Antibody Fv replacements against a Xanthobacter ribbon-helix-helix protein

The target is a ribbon-helix-helix domain-containing protein from Xanthobacter.

Target sequence: MSPKTPHEQAKQNRRSELKRSVVVAGRKTSVTLEAPFWEALQDIARERAVTATGLVNEINAHRATTNLSAAIRIYVLDYYRAQVRSLRATRPHAS

Starting Fv, with heavy (HC) and light (LC) chains each numbered sequentially: VH: QVQLVQSGAEVKKPGASVKVSCKASGYTYTIHVMHWVRQAPGQRPEWMGWIRLDDGKTKYSQKFQDRVNLTRDTSASTVFMELINLRFEDTAIYYCIRGFFGAPWGQGTLVTVSS VL: EIVLTQSPLSLPVTLGQPASISCRSSQDLLDDFGDTYLNWFQQRPGQSPRRLIYKASYLDSGVPDRFSGSGSGTDFTLRISRVEAEDIGVYYCMQLVNSIITFGQGTRLEIK

Computed backbone of the complex, before any changes:
Amino acid sequence: MSPKTPHEQAKQNRRSELKRSVVVAGRKTSVTLEAPFWEALQDIARERAVTATGLVNEINAHRATTNLSAAIRIYVLDYYRAQVRSLRATRPHAS
Amino acid sequence: QVQLVQSGAEVKKPGASVKVSCKASGYTYTIHVMHWVRQAPGQRPEWMGWIRLDDGKTKYSQKFQDRVNLTRDTSASTVFMELINLRFEDTAIYYCIRGFFGAPWGQGTLVTVSS
Amino acid sequence: EIVLTQSPLSLPVTLGQPASISCRSSQDLLDDFGDTYLNWFQQRPGQSPRRLIYKASYLDSGVPDRFSGSGSGTDFTLRISRVEAEDIGVYYCMQLVNSIITFGQGTRLEIK
Repeated sequence: MSPKTPHEQAKQNRRSELKRSVVVAGRKTSVTLEAPFWEALQDIARERAVTATGLVNEINAHRATTNLSAAIRIYVLDYYRAQVRSLRATRPHAS
Repeated sequence: QVQLVQSGAEVKKPGASVKVSCKASGYTYTIHVMHWVRQAPGQRPEWMGWIRLDDGKTKYSQKFQDRVNLTRDTSASTVFMELINLRFEDTAIYYCIRGFFGAPWGQGTLVTVSS
Repeated sequence: EIVLTQSPLSLPVTLGQPASISCRSSQDLLDDFGDTYLNWFQQRPGQSPRRLIYKASYLDSGVPDRFSGSGSGTDFTLRISRVEAEDIGVYYCMQLVNSIITFGQGTRLEIK
């Protein structure tokens, strides 16, 4: 009987908030996000050929009004909402 | 569905150049990168570089950096890979791939270099 | 440059039996978040490669759960719990640390 894989362990952690230390603007910064947001952030970073830390710094540099965790969640949401709007606009069967 | 459609097969002589296009269906992909990978017959895939569509930033494999040029036309949702000074060993299928590698690859473009 | 070394390079198996493919990296593939940027691809004859596993152990959408990935650091394994005829092809590990991509040599899976 094999021990749990990293994949299985990650699934079990999907619902909890995870705190990670991220270097932001040259300082270690504590960021707390639910696992699906960490996963989405990493997926977007790979799609854009940046590190997850690099993407966090991009989001931080362009945020205006919210804390960093909130800015990240909004970024992830906006990213995928734009994808959904684009896909619906291009599909002949969406109407 | 999102698809990557590449230009057709090419036959070239040594010393010539080739320019392969890759057109994406969809209009929100402009912030991600497009990779180019080639595969010679019986060989592993070999990464050539990527271009980021929103700003045109590129990164090239050290092997290809002196001979490959990646460009894009954002209004046409199209990227281009140009390889110059072709050699016989450049005979391969050339693929464009969305930056996550999880989406289906482009259909491939066979480039044959022969005298 | 990060080198990926696969073994075996040729893997004949009997239908219904398990198969295991190894990939060893010349460098640690962990990022600063503890995630591993190792992927597994399947290339069926005459087709482009298809991703099976990402981040060493995550199963891609639409991939049968008889496929699994494990490992961390420098040593990684792709397992097929019960080989089916459609599994014929070449399997590649691939890494993309710092957005520089390399592939293993490939493992050709053949049905006896």

All structures and effects described here come from a prediction model, and real binding may differ.

The first mutant is LC D35T, in CDR-L1, where the aspartate hydrogen-bonds to the target's Gln42. Predicted binding is improved, and this mutant becomes the reference. Threonine keeps the bond, while LC Lys55 no longer lies close to the target's Arg46. A neutral polar group evidently suffices, and easing that repulsion may help.

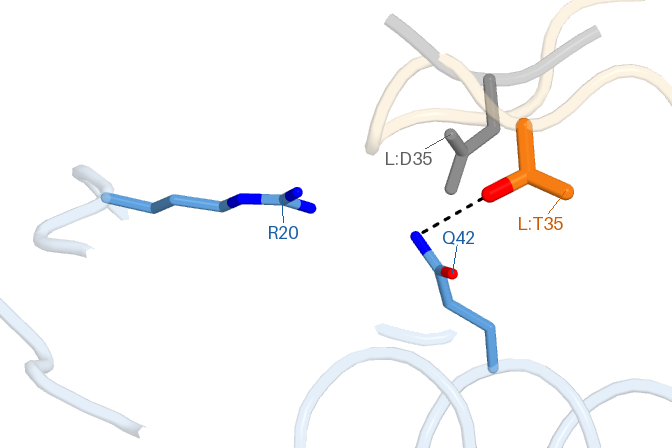
LC D35T beside target Arg20 and Gln42, with the old side chain gray, the new one orange and target residues blue. In every panel, a dashed line is a polar contact in that particular model; only those that persist from model to model count as bonds in the text.

HC V33L/LC L96F enlarges two hydrophobic residues. HC Val33, in CDR-H1, forms a backbone-to-backbone hydrogen bond with target Glu47 and rests against Arg48 and Ala49, while LC Leu96, in CDR-L3, lies against target Arg46. The pair reduces predicted binding. Leucine keeps the backbone bond but leaves Arg48, phenylalanine finds no stable contact, and LC Ser99 stops packing against target Ala49. Either side chain may be too bulky.

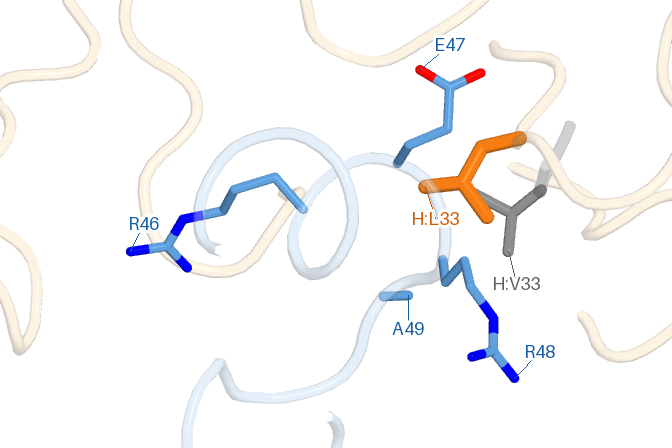
HC V33L with target Arg46, Glu47, Arg48 and Ala49.

LC Y37D replaces a CDR-L1 tyrosine that leans on target Arg46. Predicted binding is unchanged, so the tyrosine stays. Aspartate forms a salt bridge with Arg46, but LC Lys55 again approaches that arginine, which may offset the gain.

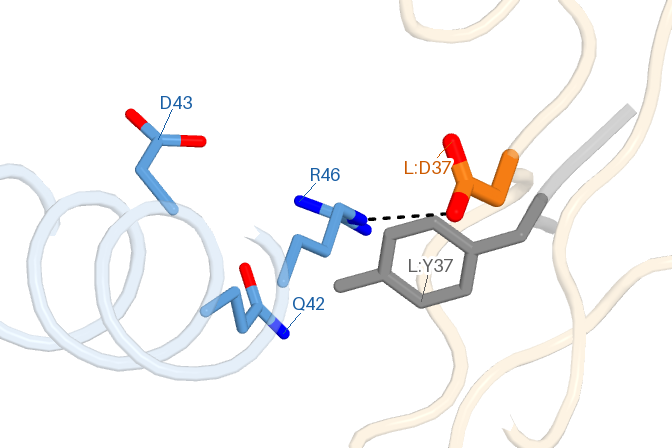
LC Y37D with target Gln42, Asp43 and Arg46.

In HC F100Y/LC D32E, the CDR-H3 phenylalanine contacts target Glu47, and the CDR-L1 aspartate hydrogen-bonds to the backbone and side chain of target Thr53. Predicted binding stays about the same, and neither replacement is kept. Tyrosine also reaches Arg46, whereas glutamate only grazes Ala52 and Thr53, so a gain and a loss may cancel.

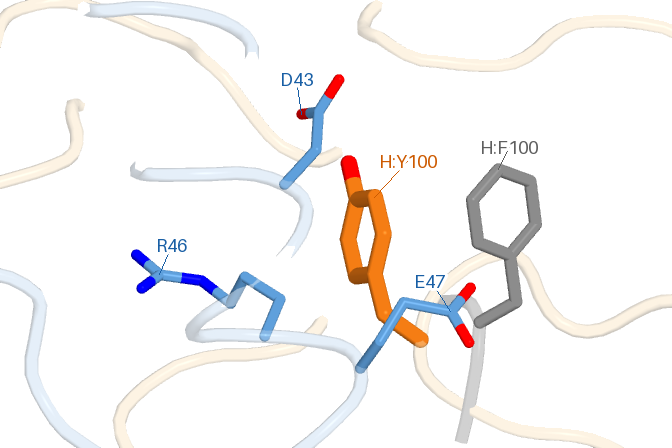
HC F100Y with target Asp43, Arg46 and Glu47.

HC G99A/LC D32V changes a CDR-H3 glycine that just brushes target Glu47, along with the aspartate bonded to target Thr53. Predicted binding is greatly reduced, and the model cannot place the Fv reliably. Valine's side chain cannot hydrogen-bond, a plausible cause, although this mutant does not separate the two replacements.

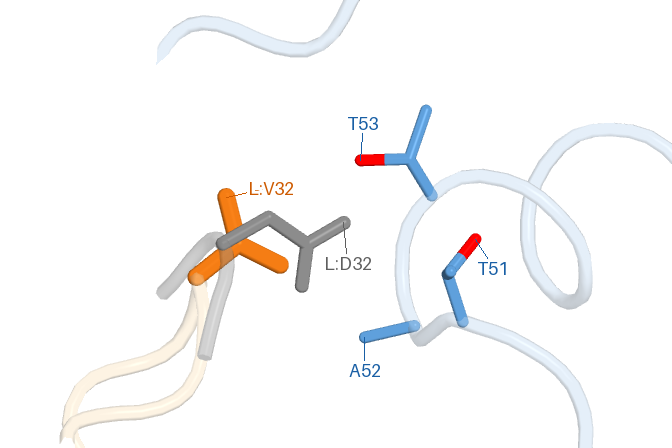
LC D32V, laid onto the reference's pose, with target Thr51, Ala52 and Thr53.

Next is LC F33L/Y58R. The CDR-L1 phenylalanine sits against target Val22, Trp38, Gln42 and Ala52, with a backbone bond to Arg20 on a strand. The CDR-L2 tyrosine hardly reaches target Glu39. Together the replacements improve predicted binding, giving a new reference. Leucine retains every contact except Val22, arginine forms a salt bridge with Glu39, and LC Asp32 now engages target Ala52. The charge pairing or an easier fit for leucine could be responsible.

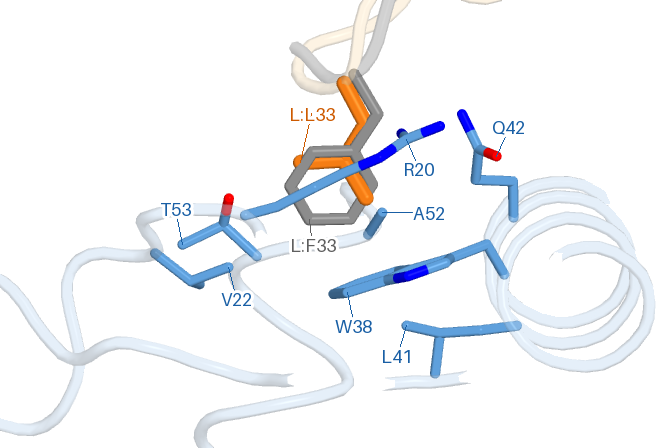
LC F33L among target Arg20, Val22, Trp38, Leu41, Gln42, Ala52 and Thr53.

HC D54E/F101R alters a CDR-H2 aspartate at the fringe of target Arg48 and a CDR-H3 phenylalanine that contacts target Asp43, Glu47 and Tyr80, its backbone bonded to Glu47. Predicted binding is reduced. Glutamate bridges to Arg48 and LC Lys55 to target Glu39, but the arginine has no lasting contact. In this combination, the new salt bridges apparently fail to cover that loss.

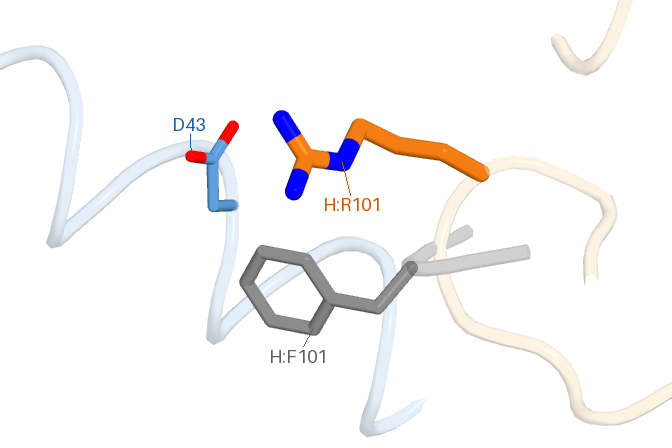
HC F101R near target Asp43, with the reference laid onto the mutant's pose.

HC V33I revisits the valine lying against target Arg48 and Ala49, this time alone. The result is reduced predicted binding. Like leucine, isoleucine holds the backbone bond to Glu47 but loses Arg48, suggesting little room for an extra carbon.

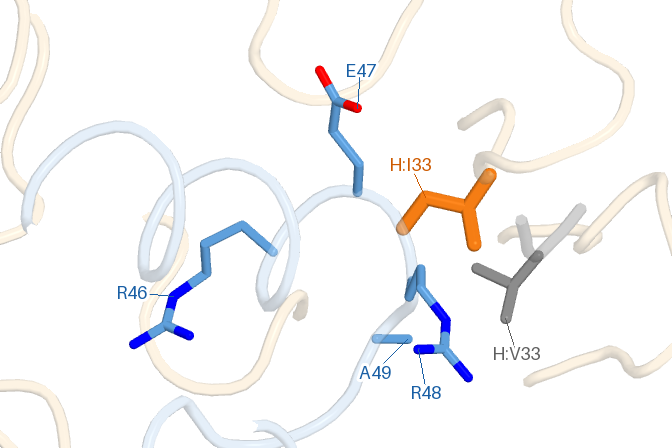
HC V33I with target Arg46, Glu47, Arg48 and Ala49.

HC T28L replaces a CDR-H1 threonine whose backbone bonds to target Ser86. Predicted binding is essentially unchanged, and threonine is retained. Leucine makes no consistent contact, so this bond probably contributes little.

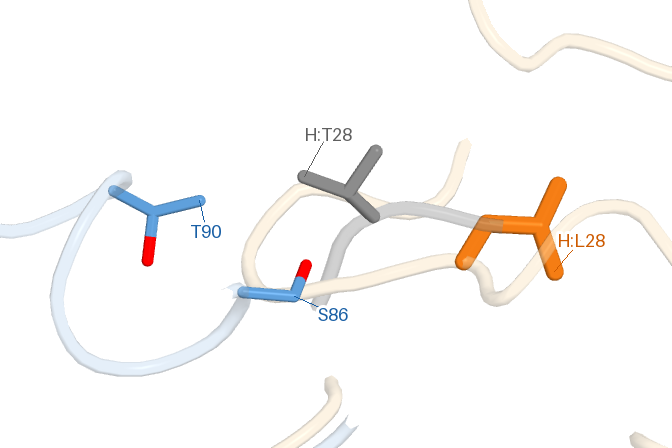
HC T28L near target Ser86 and Thr90.

LC L30V/Y37F pairs a CDR-L1 leucine that has no regular target contact with the tyrosine that rests on target Arg46 and now also bonds to Asp43. This mutant shows reduced predicted binding. Phenylalanine still meets Arg46 but lacks the hydroxyl for Asp43, and LC Asp32 loses its bond to the target's Ala52 backbone. Since aspartate was tolerated at LC 37, a polar group may matter there, though the valine could also disturb the loop.

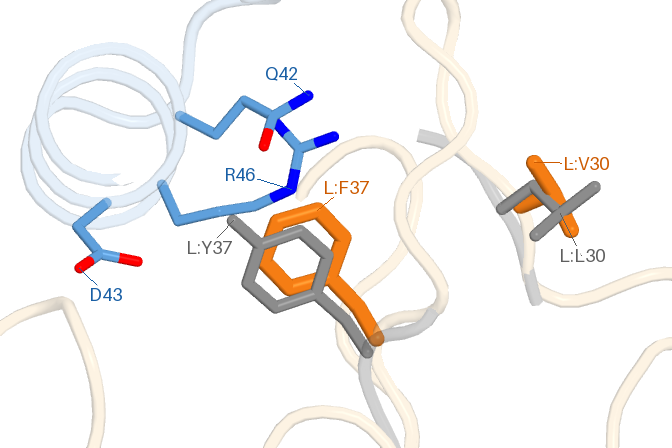
LC L30V/Y37F with target Gln42, Asp43 and Arg46.

HC G26L/G99A replaces two glycines: one in CDR-H1 with a backbone bond to target Thr90, and the one in CDR-H3 beside target Glu47. Predicted binding is greatly improved, and the mutant becomes the reference. Neither new residue makes much contact, but LC Asp32 gains target Thr51, and LC Tyr37 gains target Gln42 and the Asp43 backbone. The benefit is probably indirect, perhaps from stiffening a loop. Alanine's presence here also points to LC D32V as the trouble in the earlier pairing.

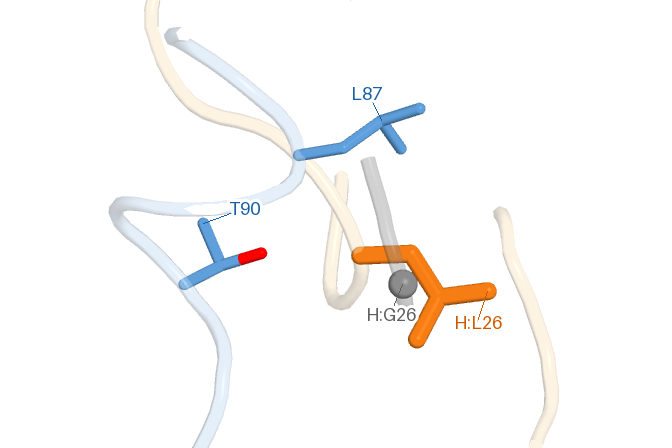
HC G26L with target Leu87 and Thr90.

HC R98L replaces the CDR-H3 arginine that lies along target Glu47, forms a salt bridge with it and hydrogen-bonds to Gln83. A large reduction in predicted binding follows. Leucine keeps none of these contacts, and a new bond from HC His32 to target Tyr79 does not compensate. The arginine appears to be an anchor, supplying both reach and positive charge.

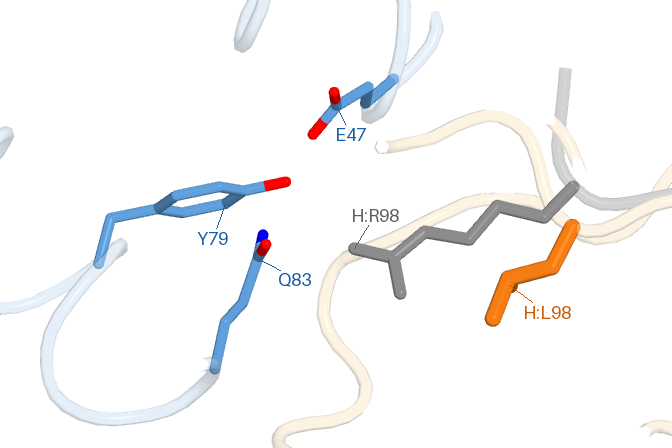
HC R98L with target Glu47, Tyr79 and Gln83.

LC D32E now appears alone. In the reference, the aspartate touches target Thr51 and Ala52 and bonds to the Ala52 and Thr53 backbones and the Thr53 side chain. Predicted binding is reduced. Glutamate preserves the bonds but leaves Thr51, and LC Thr35 loses target Gln42. The longer side chain seems to fit less well, a cost that HC F100Y or the earlier background may have masked.

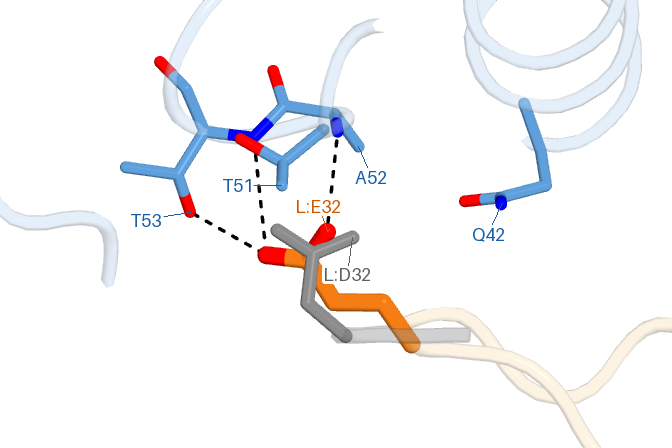
LC D32E with target Gln42, Thr51, Ala52 and Thr53.

LC D31F replaces a CDR-L1 aspartate that hydrogen-bonds to target Gln42 and forms a salt bridge with Arg46. The replacement reduces predicted binding. The ring spreads over Gln42, Ala45, Arg46 and Thr51, and neighboring residues gain bonds to Gln42, but these apparently cannot substitute for a negative charge beside Arg46.

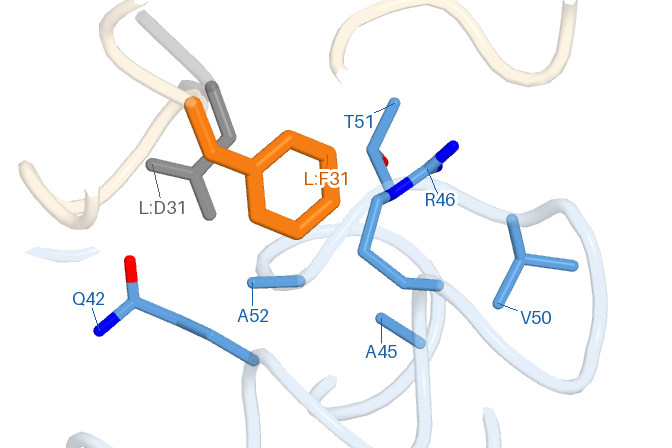
LC D31F among target Gln42, Ala45, Arg46, Val50, Thr51 and Ala52.

In HC I31G/F101R, the CDR-H1 isoleucine contacts target Arg48 and Tyr79 and bonds through its backbone to Arg48, while the phenylalanine packs against and bonds to target Glu47. Predicted binding is about unchanged, and the reference stands. Glycine scarcely meets Arg48, but this time arginine keeps the Glu47 contacts and adds a bond to Gln83. Arginine's effect at HC 101 therefore seems to depend on the surrounding sequence.

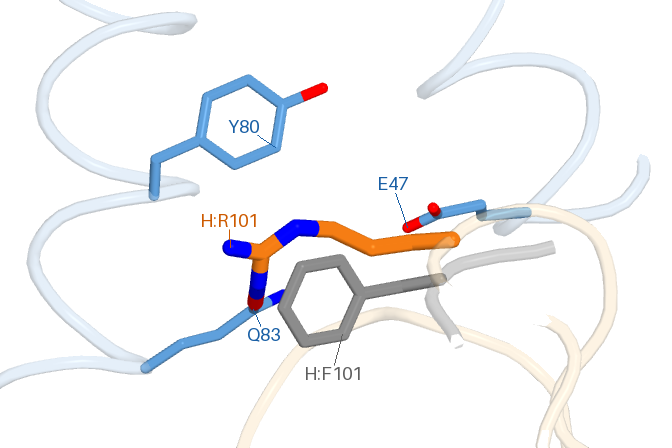
HC F101R with target Glu47, Tyr80 and Gln83.

HC L26G/I31G removes the leucine skimming target Ser86, Leu87 and Thr90, together with that same isoleucine. Again predicted binding is little changed, and neither replacement is adopted. HC Gly31 keeps the backbone bond to target Arg48 without the packing. Both side chains look dispensable, which suggests that HC G99A supplied most of the earlier large gain, although it was never tested alone.

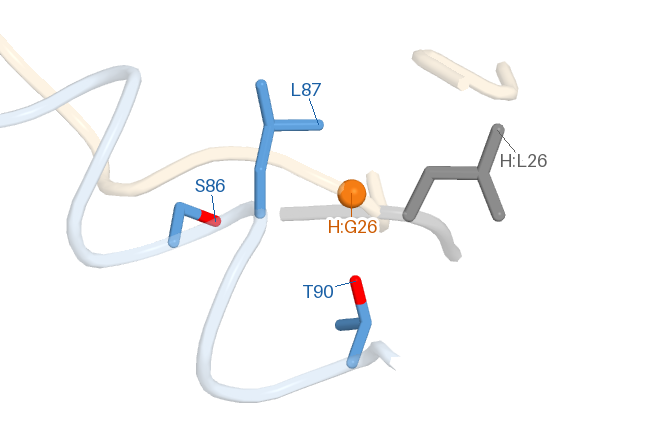
HC L26G with target Ser86, Leu87 and Thr90.

The best design overall carries HC G26L/G99A and LC F33L/D35T/Y58R. Its predicted binding is greatly improved over the start, and its interface is modelled with confidence.

Final Fv: VH: QVQLVQSGAEVKKPGASVKVSCKASLYTYTIHVMHWVRQAPGQRPEWMGWIRLDDGKTKYSQKFQDRVNLTRDTSASTVFMELINLRFEDTAIYYCIRAFFGAPWGQGTLVTVSS VL: EIVLTQSPLSLPVTLGQPASISCRSSQDLLDDLGTTYLNWFQQRPGQSPRRLIYKASRLDSGVPDRFSGSGSGTDFTLRISRVEAEDIGVYYCMQLVNSIITFGQGTRLEIK

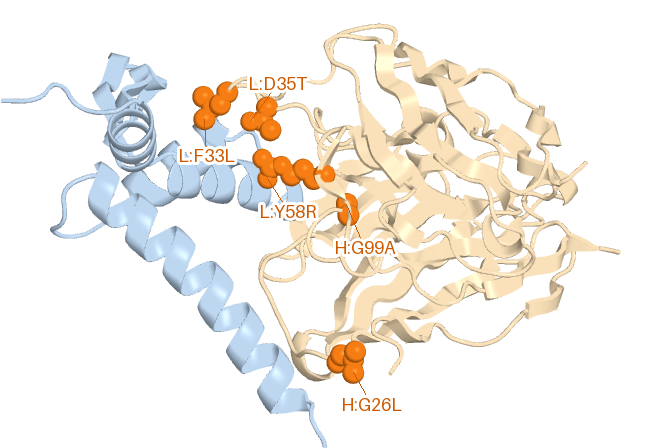
The final complex, with the target pale blue, the Fv pale orange and side chains that differ from the start as orange spheres.

The predictions favor a binder that matches the charges along the target's helix from Glu39 to Arg48. Arginine at HC 98 serves target Glu47 and Gln83, aspartate at LC 31 serves target Arg46 and Gln42, and a basic residue at LC 58 probably helps opposite target Glu39. They also favor compact residues where space seems limited: aspartate at LC 32 against target Thr51 to Thr53, valine at HC 33 against target Arg48 and Ala49, and probably alanine at HC 99. Threonine at LC 35 suits target Gln42, tyrosine at LC 37 suits target Asp43 and Arg46, and leucine at LC 33 is enough to cover target Trp38.

The changes to avoid, according to the model, are hydrophobic replacements at HC 98, LC 31 and probably LC 32, and longer side chains at HC 33 or LC 32. The side chains at HC 26, 28 and 31 appear to matter much less.